Biochemist: The target is a bacterial exonuclease domain-containing protein: MSFDPRRQQVVEQALQWINEKPVFLDTETTGLDKNAEIIEIAVIDQDGSTLFESFVRPYRPIPPDLTAIHQIENSMVKNAPTFPVVWASLRSLILDRKVAVYNAEFDLRMMRQSYEVYKLPWKERLSTFDVMKLYAAYRGQWDQARRAYRFFKLEEAGQSMNIPLPNSHRAADDARLTRALLYKIAGLNY

The starting minibinder is: MKYNFKENFKKYSEEEKLSILNELYEMGYVTKLEKKMYAKGIEEGDDDLIEKLADVYEDFMRMR

Structural biologist: Every structure here is computed, and every effect comes from comparing predictions rather than from measurement.

Biochemist: What happens with Y3→R and F5→L, near the binder's N-terminus?

Structural biologist: The modelled interaction gets much weaker. Binder Y3 lies against target P64, whereas arginine meets A68. Leucine keeps F5's contacts with target D65 and I69, but binder M61 and R62 lose theirs with L66 and I69. Aromatic rings may cover this target helix better, though neither substitution is tested alone.

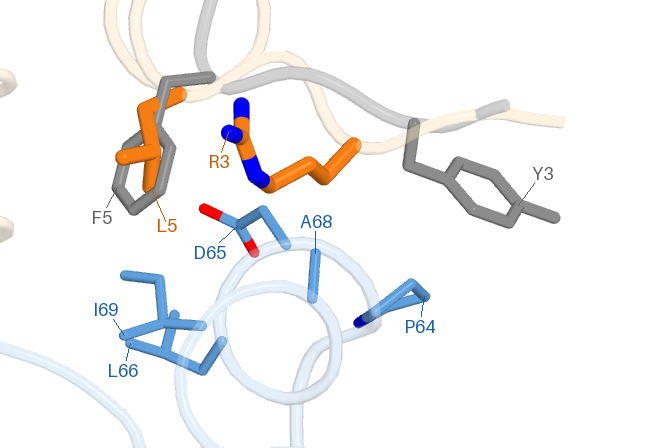
Y3→R and F5→L beside P64, D65, A68 and I69, with old side chains gray, new ones orange and target residues blue. The close-ups each come from a single predicted structure, whose polar contacts are dashed; the text goes by what most predictions agree on, which may be fewer bonds.

Biochemist: And F5→H in the binder's first helix, with F60→V in its fourth?

Structural biologist: Computed binding drops sharply. Histidine has no stable contact where F5 meets target D65 and I69. Binder F60 rests on target L32 and F106, but valine reaches only L32. Lost hydrophobic coverage is a likely cause, and the starting sequence remains the working design.

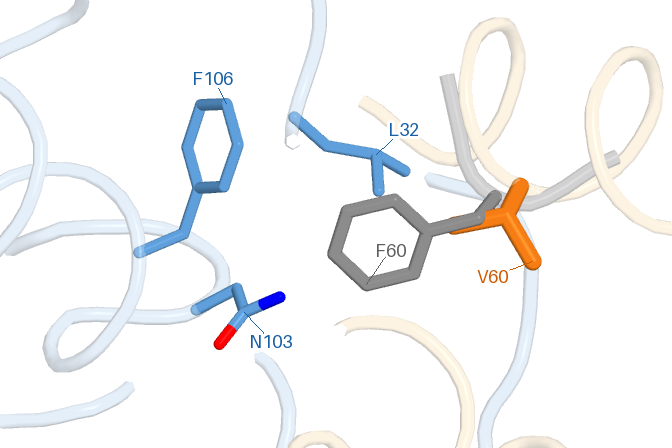
F60→V near target L32, N103 and F106.

Biochemist: What about E16→N in the second helix and R64→K at the C-terminus?

Structural biologist: This pair is predicted to boost binding. Asparagine removes a negative charge next to target D33. Lysine keeps the arginine's salt bridges to target D26 and D107, trades a hydrogen bond to T27's backbone for one to Y102's, and adds packing against Y102 and L154. Either could help, and both enter the working design.

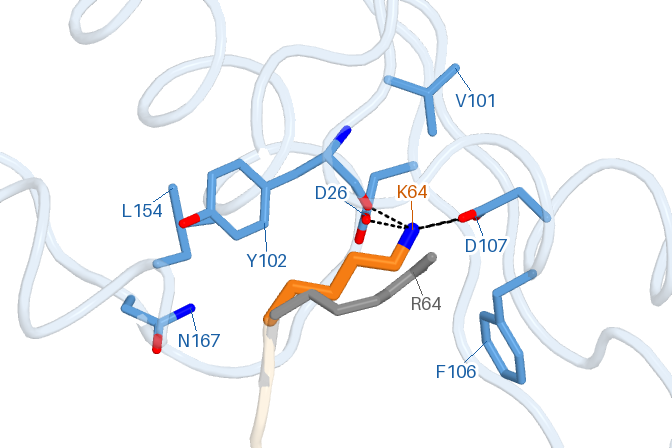
R64→K among target D26, Y102, F106, D107 and L154.

Biochemist: How does the mutant with S19→R, R62→Y and M63→R fare?

Structural biologist: It is far less likely to bind, by the model, which cannot place it reliably on the target. In the working design, S19 in the second helix hydrogen-bonds to target K34's backbone, while in the fourth helix R62 touches I69 and M63 nestles against Y102, M132 and K153. Arginine may crowd the first site or repel K153, but that is conjecture.

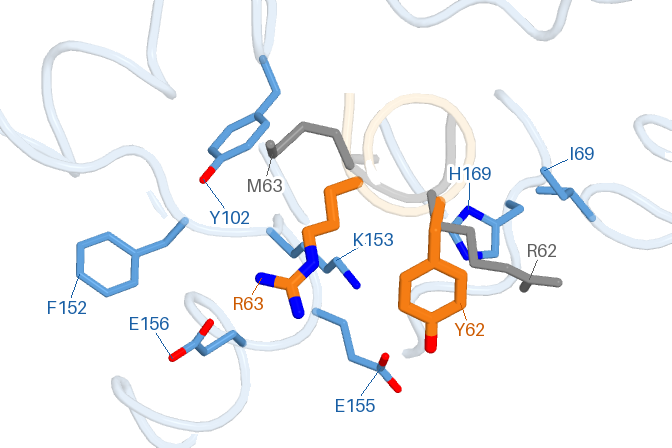
M63→R and R62→Y near target I69, Y102 and K153, with the mutant laid onto the earlier design's pose.

Biochemist: Suppose we take Y3→N, E15→W and M63→K.

Structural biologist: Computed binding goes down a long way. Position 3 has no stable contact before or after. Tryptophan forfeits the salt bridge from binder E15 to target K34. Lysine 63 loses methionine's contacts with target Y102 and M132 and its backbone bond to L154, and sits near the similarly charged K153. Both losses plausibly matter.

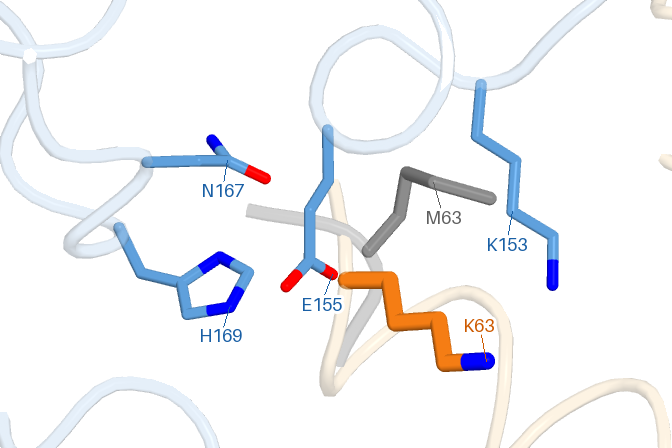
M63→K near target K153, E155 and H169, with the old binder laid onto the new pose.

Biochemist: What do E34→Q, in the third helix, and R62→A do?

Structural biologist: They are predicted to diminish binding. Neutral glutamine gives up the salt bridge to target R146, whose hydrogen bond to the binder's backbone shifts from Y29 to G28. Alanine loses R62's packing on target I69 and only grazes K153 and H169. This mutant cannot separate the effects.

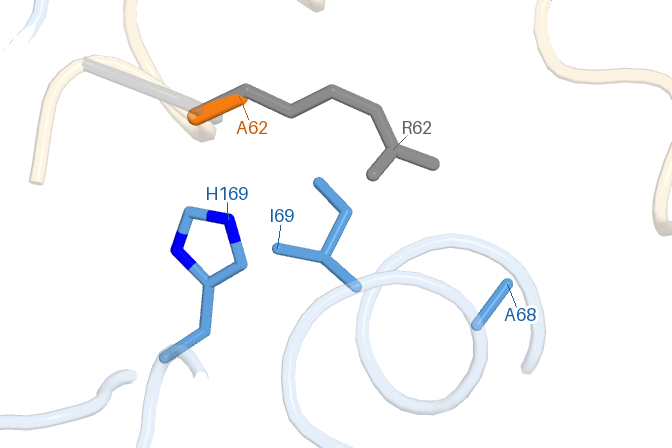
R62→A near target A68, I69 and H169.

Biochemist: And E26→R and M27→I in the second helix, plus K64→E?

Structural biologist: The modelled interaction becomes far weaker. Arginine 26 pairs with target E105 but faces R109, formerly the glutamate's partner. Isoleucine only brushes E105, losing methionine's packing on target L32, F106 and R109. Glutamate 64 puts negative charge beside target D26 and D107, where lysine forms salt bridges. That reversal looks especially costly, though it is not isolated.

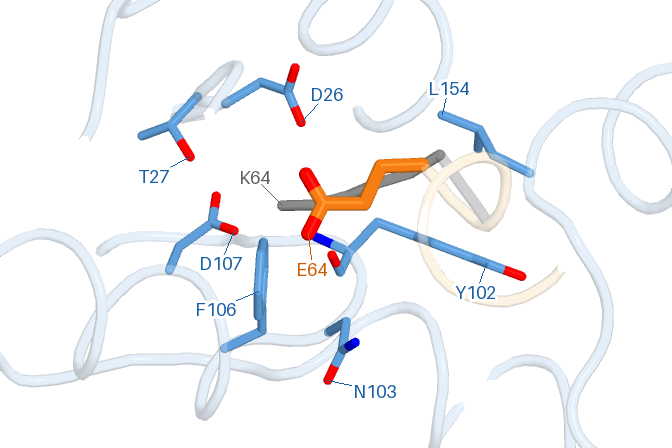
K64→E among target D26, Y102, F106 and D107.

Biochemist: What does E23→K do alone, in the second helix?

Structural biologist: Computed binding stays about level, so the working design stands. Glutamate packs against target L32 and R109 and forms a salt bridge with the latter. Lysine keeps L32 and hydrogen-bonds to Q113, but brings positive charge near R109. Either the new bond compensates or the salt bridge contributes little.

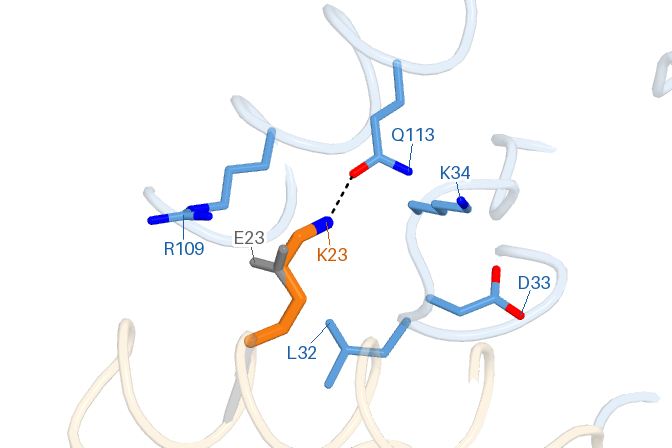
E23→K near target L32, R109 and Q113.

Biochemist: And R62→F by itself?

Structural biologist: That mutant is less likely to bind, by the model. The ring keeps arginine's contact with target I69 and adds H169, while binder M61 gains I69 and M27 loses E105. These contacts do not readily explain the decline. Perhaps the position favors a flexible, positive side chain.

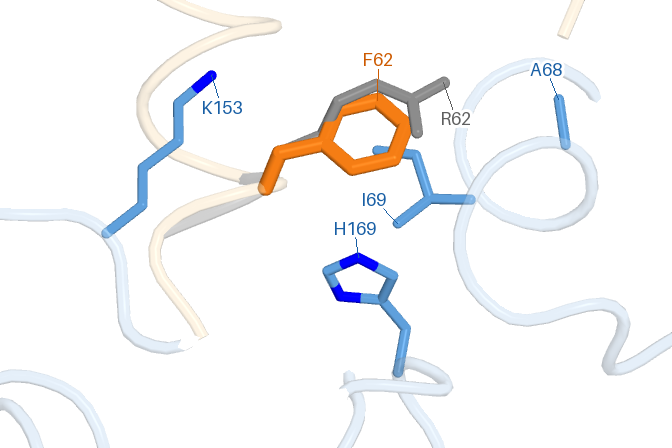
R62→F near target I69 and H169.

Biochemist: How about E23→M?

Structural biologist: The modelled interaction gets stronger. Methionine packs against target L32 and R109, as glutamate does, without the salt bridge. Since lysine also costs little here, that bridge seems dispensable, and a nonpolar chain probably suits the leucine and the arginine's hydrocarbon stem better. M23 joins the working design.

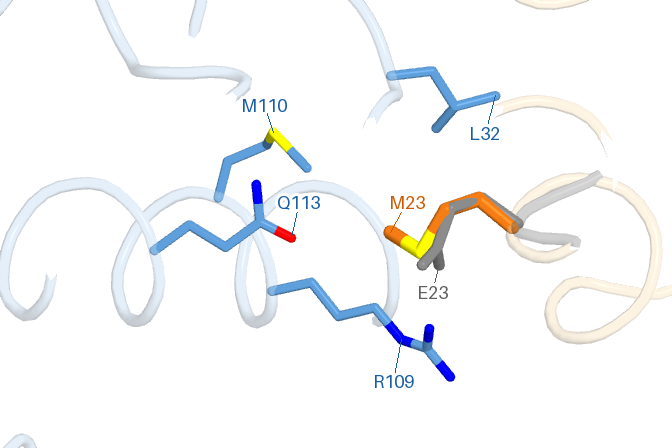
E23→M near target L32, R109 and M110.

Biochemist: What comes of Y12→H and V30→Y, both in binder loops, with E34→D?

Structural biologist: Computed binding goes down. Histidine preserves Y12's hydrogen bond to target D65 and adds contact with P63. Valine 30 only skims target R146, and tyrosine finds no lasting partner. The shorter aspartate loses the salt bridge to R146, which also parts from binder Y29 and T31. Loosening around R146 may be responsible.

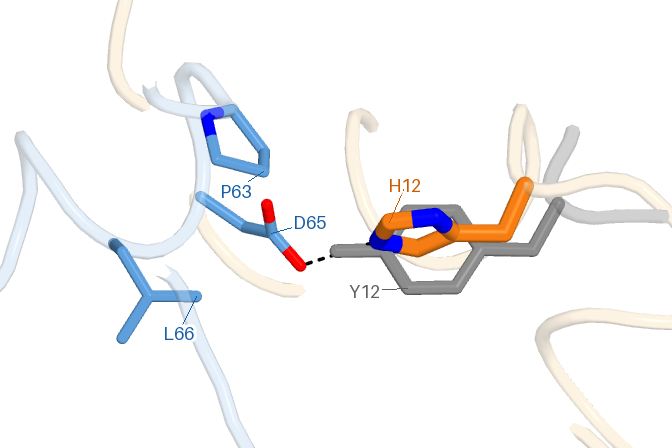
Y12→H beside target P63, D65 and L66.

Biochemist: And M27→L, Y29→F in the following loop, and E58→F in the fourth helix?

Structural biologist: Together they are predicted to boost binding. Leucine keeps target E105 and F106 but lets go of L32 and R109. Phenylalanine 29 retains the backbone bond to R146 and gains packing on target M132 and F151, a nonpolar patch that may prefer a ring without a hydroxyl. F58 rests against target D65, whereas glutamate has no stable partner. The credit cannot be divided, and all three enter the working design.

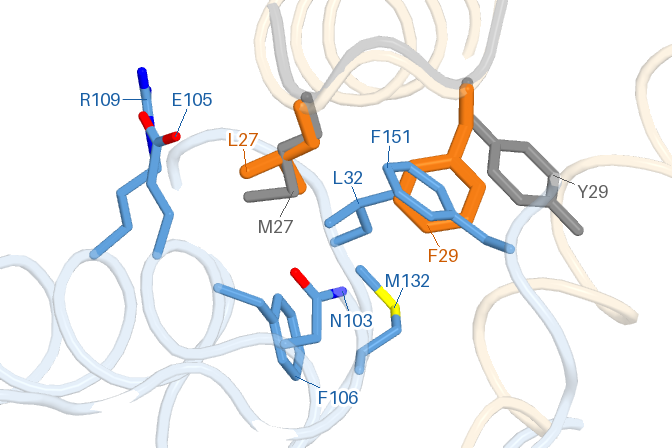
M27→L and Y29→F near target E105, F106, M132 and F151.

Biochemist: What about N8→T, in the first helix, with M63→D?

Structural biologist: The modelled interaction weakens. Threonine touches target D65 but lacks asparagine's hydrogen bond to it. Aspartate stays by target K153 and bonds to L154's backbone, yet abandons Y102 and M132, while binder K64 loses packing on Y102 and L154. A short, charged side chain probably fills this site poorly.

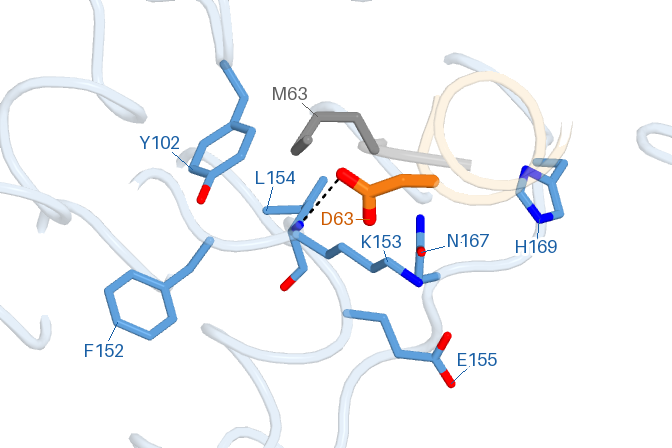
M63→D near target Y102, K153 and L154.

Biochemist: How does E34→Q do when paired with R62→K?

Structural biologist: Computed binding is essentially unchanged, and neither substitution is kept. The salt bridge to target R146 disappears again, with binder G28's backbone gaining a bond to that arginine. Lysine preserves the packing on target I69. This suggests that alanine drives the earlier E34→Q mutant's decline, although the working design has changed in between.

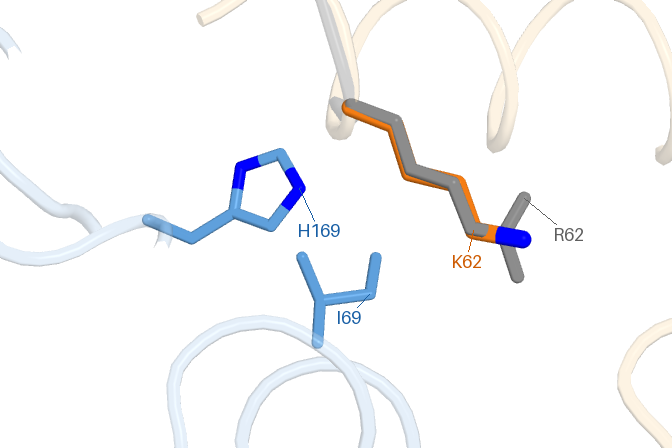
R62→K near target I69 and H169.

Biochemist: And Y12→T with Y57→F and M63→Y in the fourth helix?

Structural biologist: By the model, this mutant is less likely to bind. Threonine loses Y12's hydrogen bond to target D65, and binder Y3 and F5 slip off A68. Position 57 touches target L32 with either ring. Tyrosine 63 gives up target Y102 but gains F151 and F152. Losses near the binder's N-terminus may outweigh those gains, so the tyrosine's own effect is uncertain.

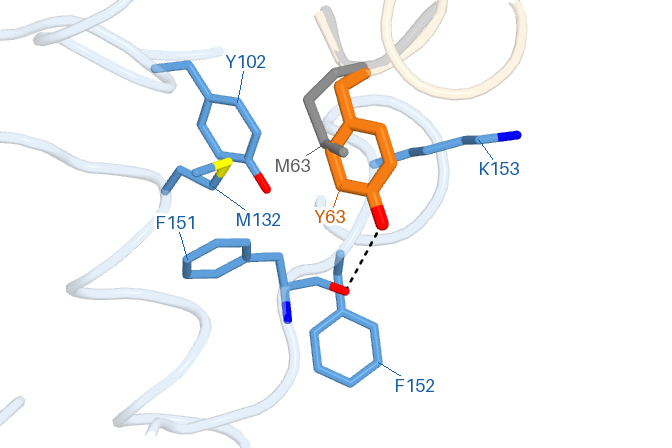
M63→Y among target Y102, M132, F151, F152 and K153.

Biochemist: What does S19→P do?

Structural biologist: It is predicted to diminish binding. Proline still touches target D33 but cannot donate serine's hydrogen bond to K34's backbone. Binder E15 also loses its salt bridge to K34, and N16 its contact with D33, perhaps because proline distorts the second helix.

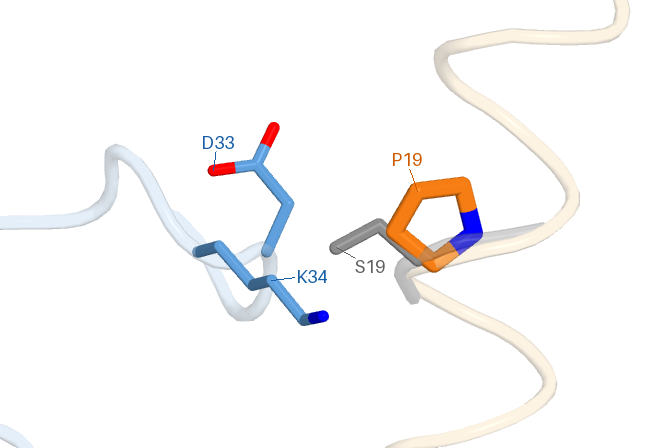
S19→P beside target D33 and K34.

Biochemist: Which design comes out best overall?

Structural biologist: The working design carrying E16→N, E23→M, M27→L, Y29→F, E58→F and R64→K. Its computed binding is far above the starting design's, and its interface is predicted with confidence. Its sequence is: MKYNFKENFKKYSEENKLSILNMLYELGFVTKLEKKMYAKGIEEGDDDLIEKLADVYFDFMRMK

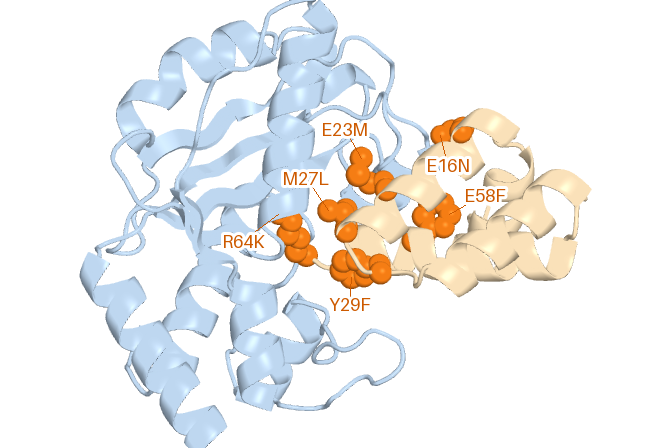
The final complex, with the target pale blue, the binder pale orange and side chains that differ from the start as orange spheres.

Biochemist: So what does this target want from a binder?

Structural biologist: The predictions favor a positive residue at binder position 64, facing target D26 and D107, next to a methionine at 63 against Y102 and M132. They favor nonpolar coverage of target L32 and F106 by binder M23, L27 and F60, and aromatic rings at 3, 5, 29 and 58, with F29 on target M132 and F151. Position 62 appears to need arginine or lysine against target I69.

Among polar contacts, they favor keeping binder S19 and E15 at target K34, E26 at R109, and hydrogen-bond donors at 8 and 12 for D65. A neutral residue at 16 seems to suit target D33, while the salt bridges from binder positions 23 and 34 look expendable.

They disfavor negative charge at 64, either charge at 63, smaller side chains at 5 and 60, alanine or phenylalanine at 62, and proline at 19. The evidence is cleanest for E23→M, R62→F and S19→P, each tested alone, while most other preferences are inferred from combined substitutions.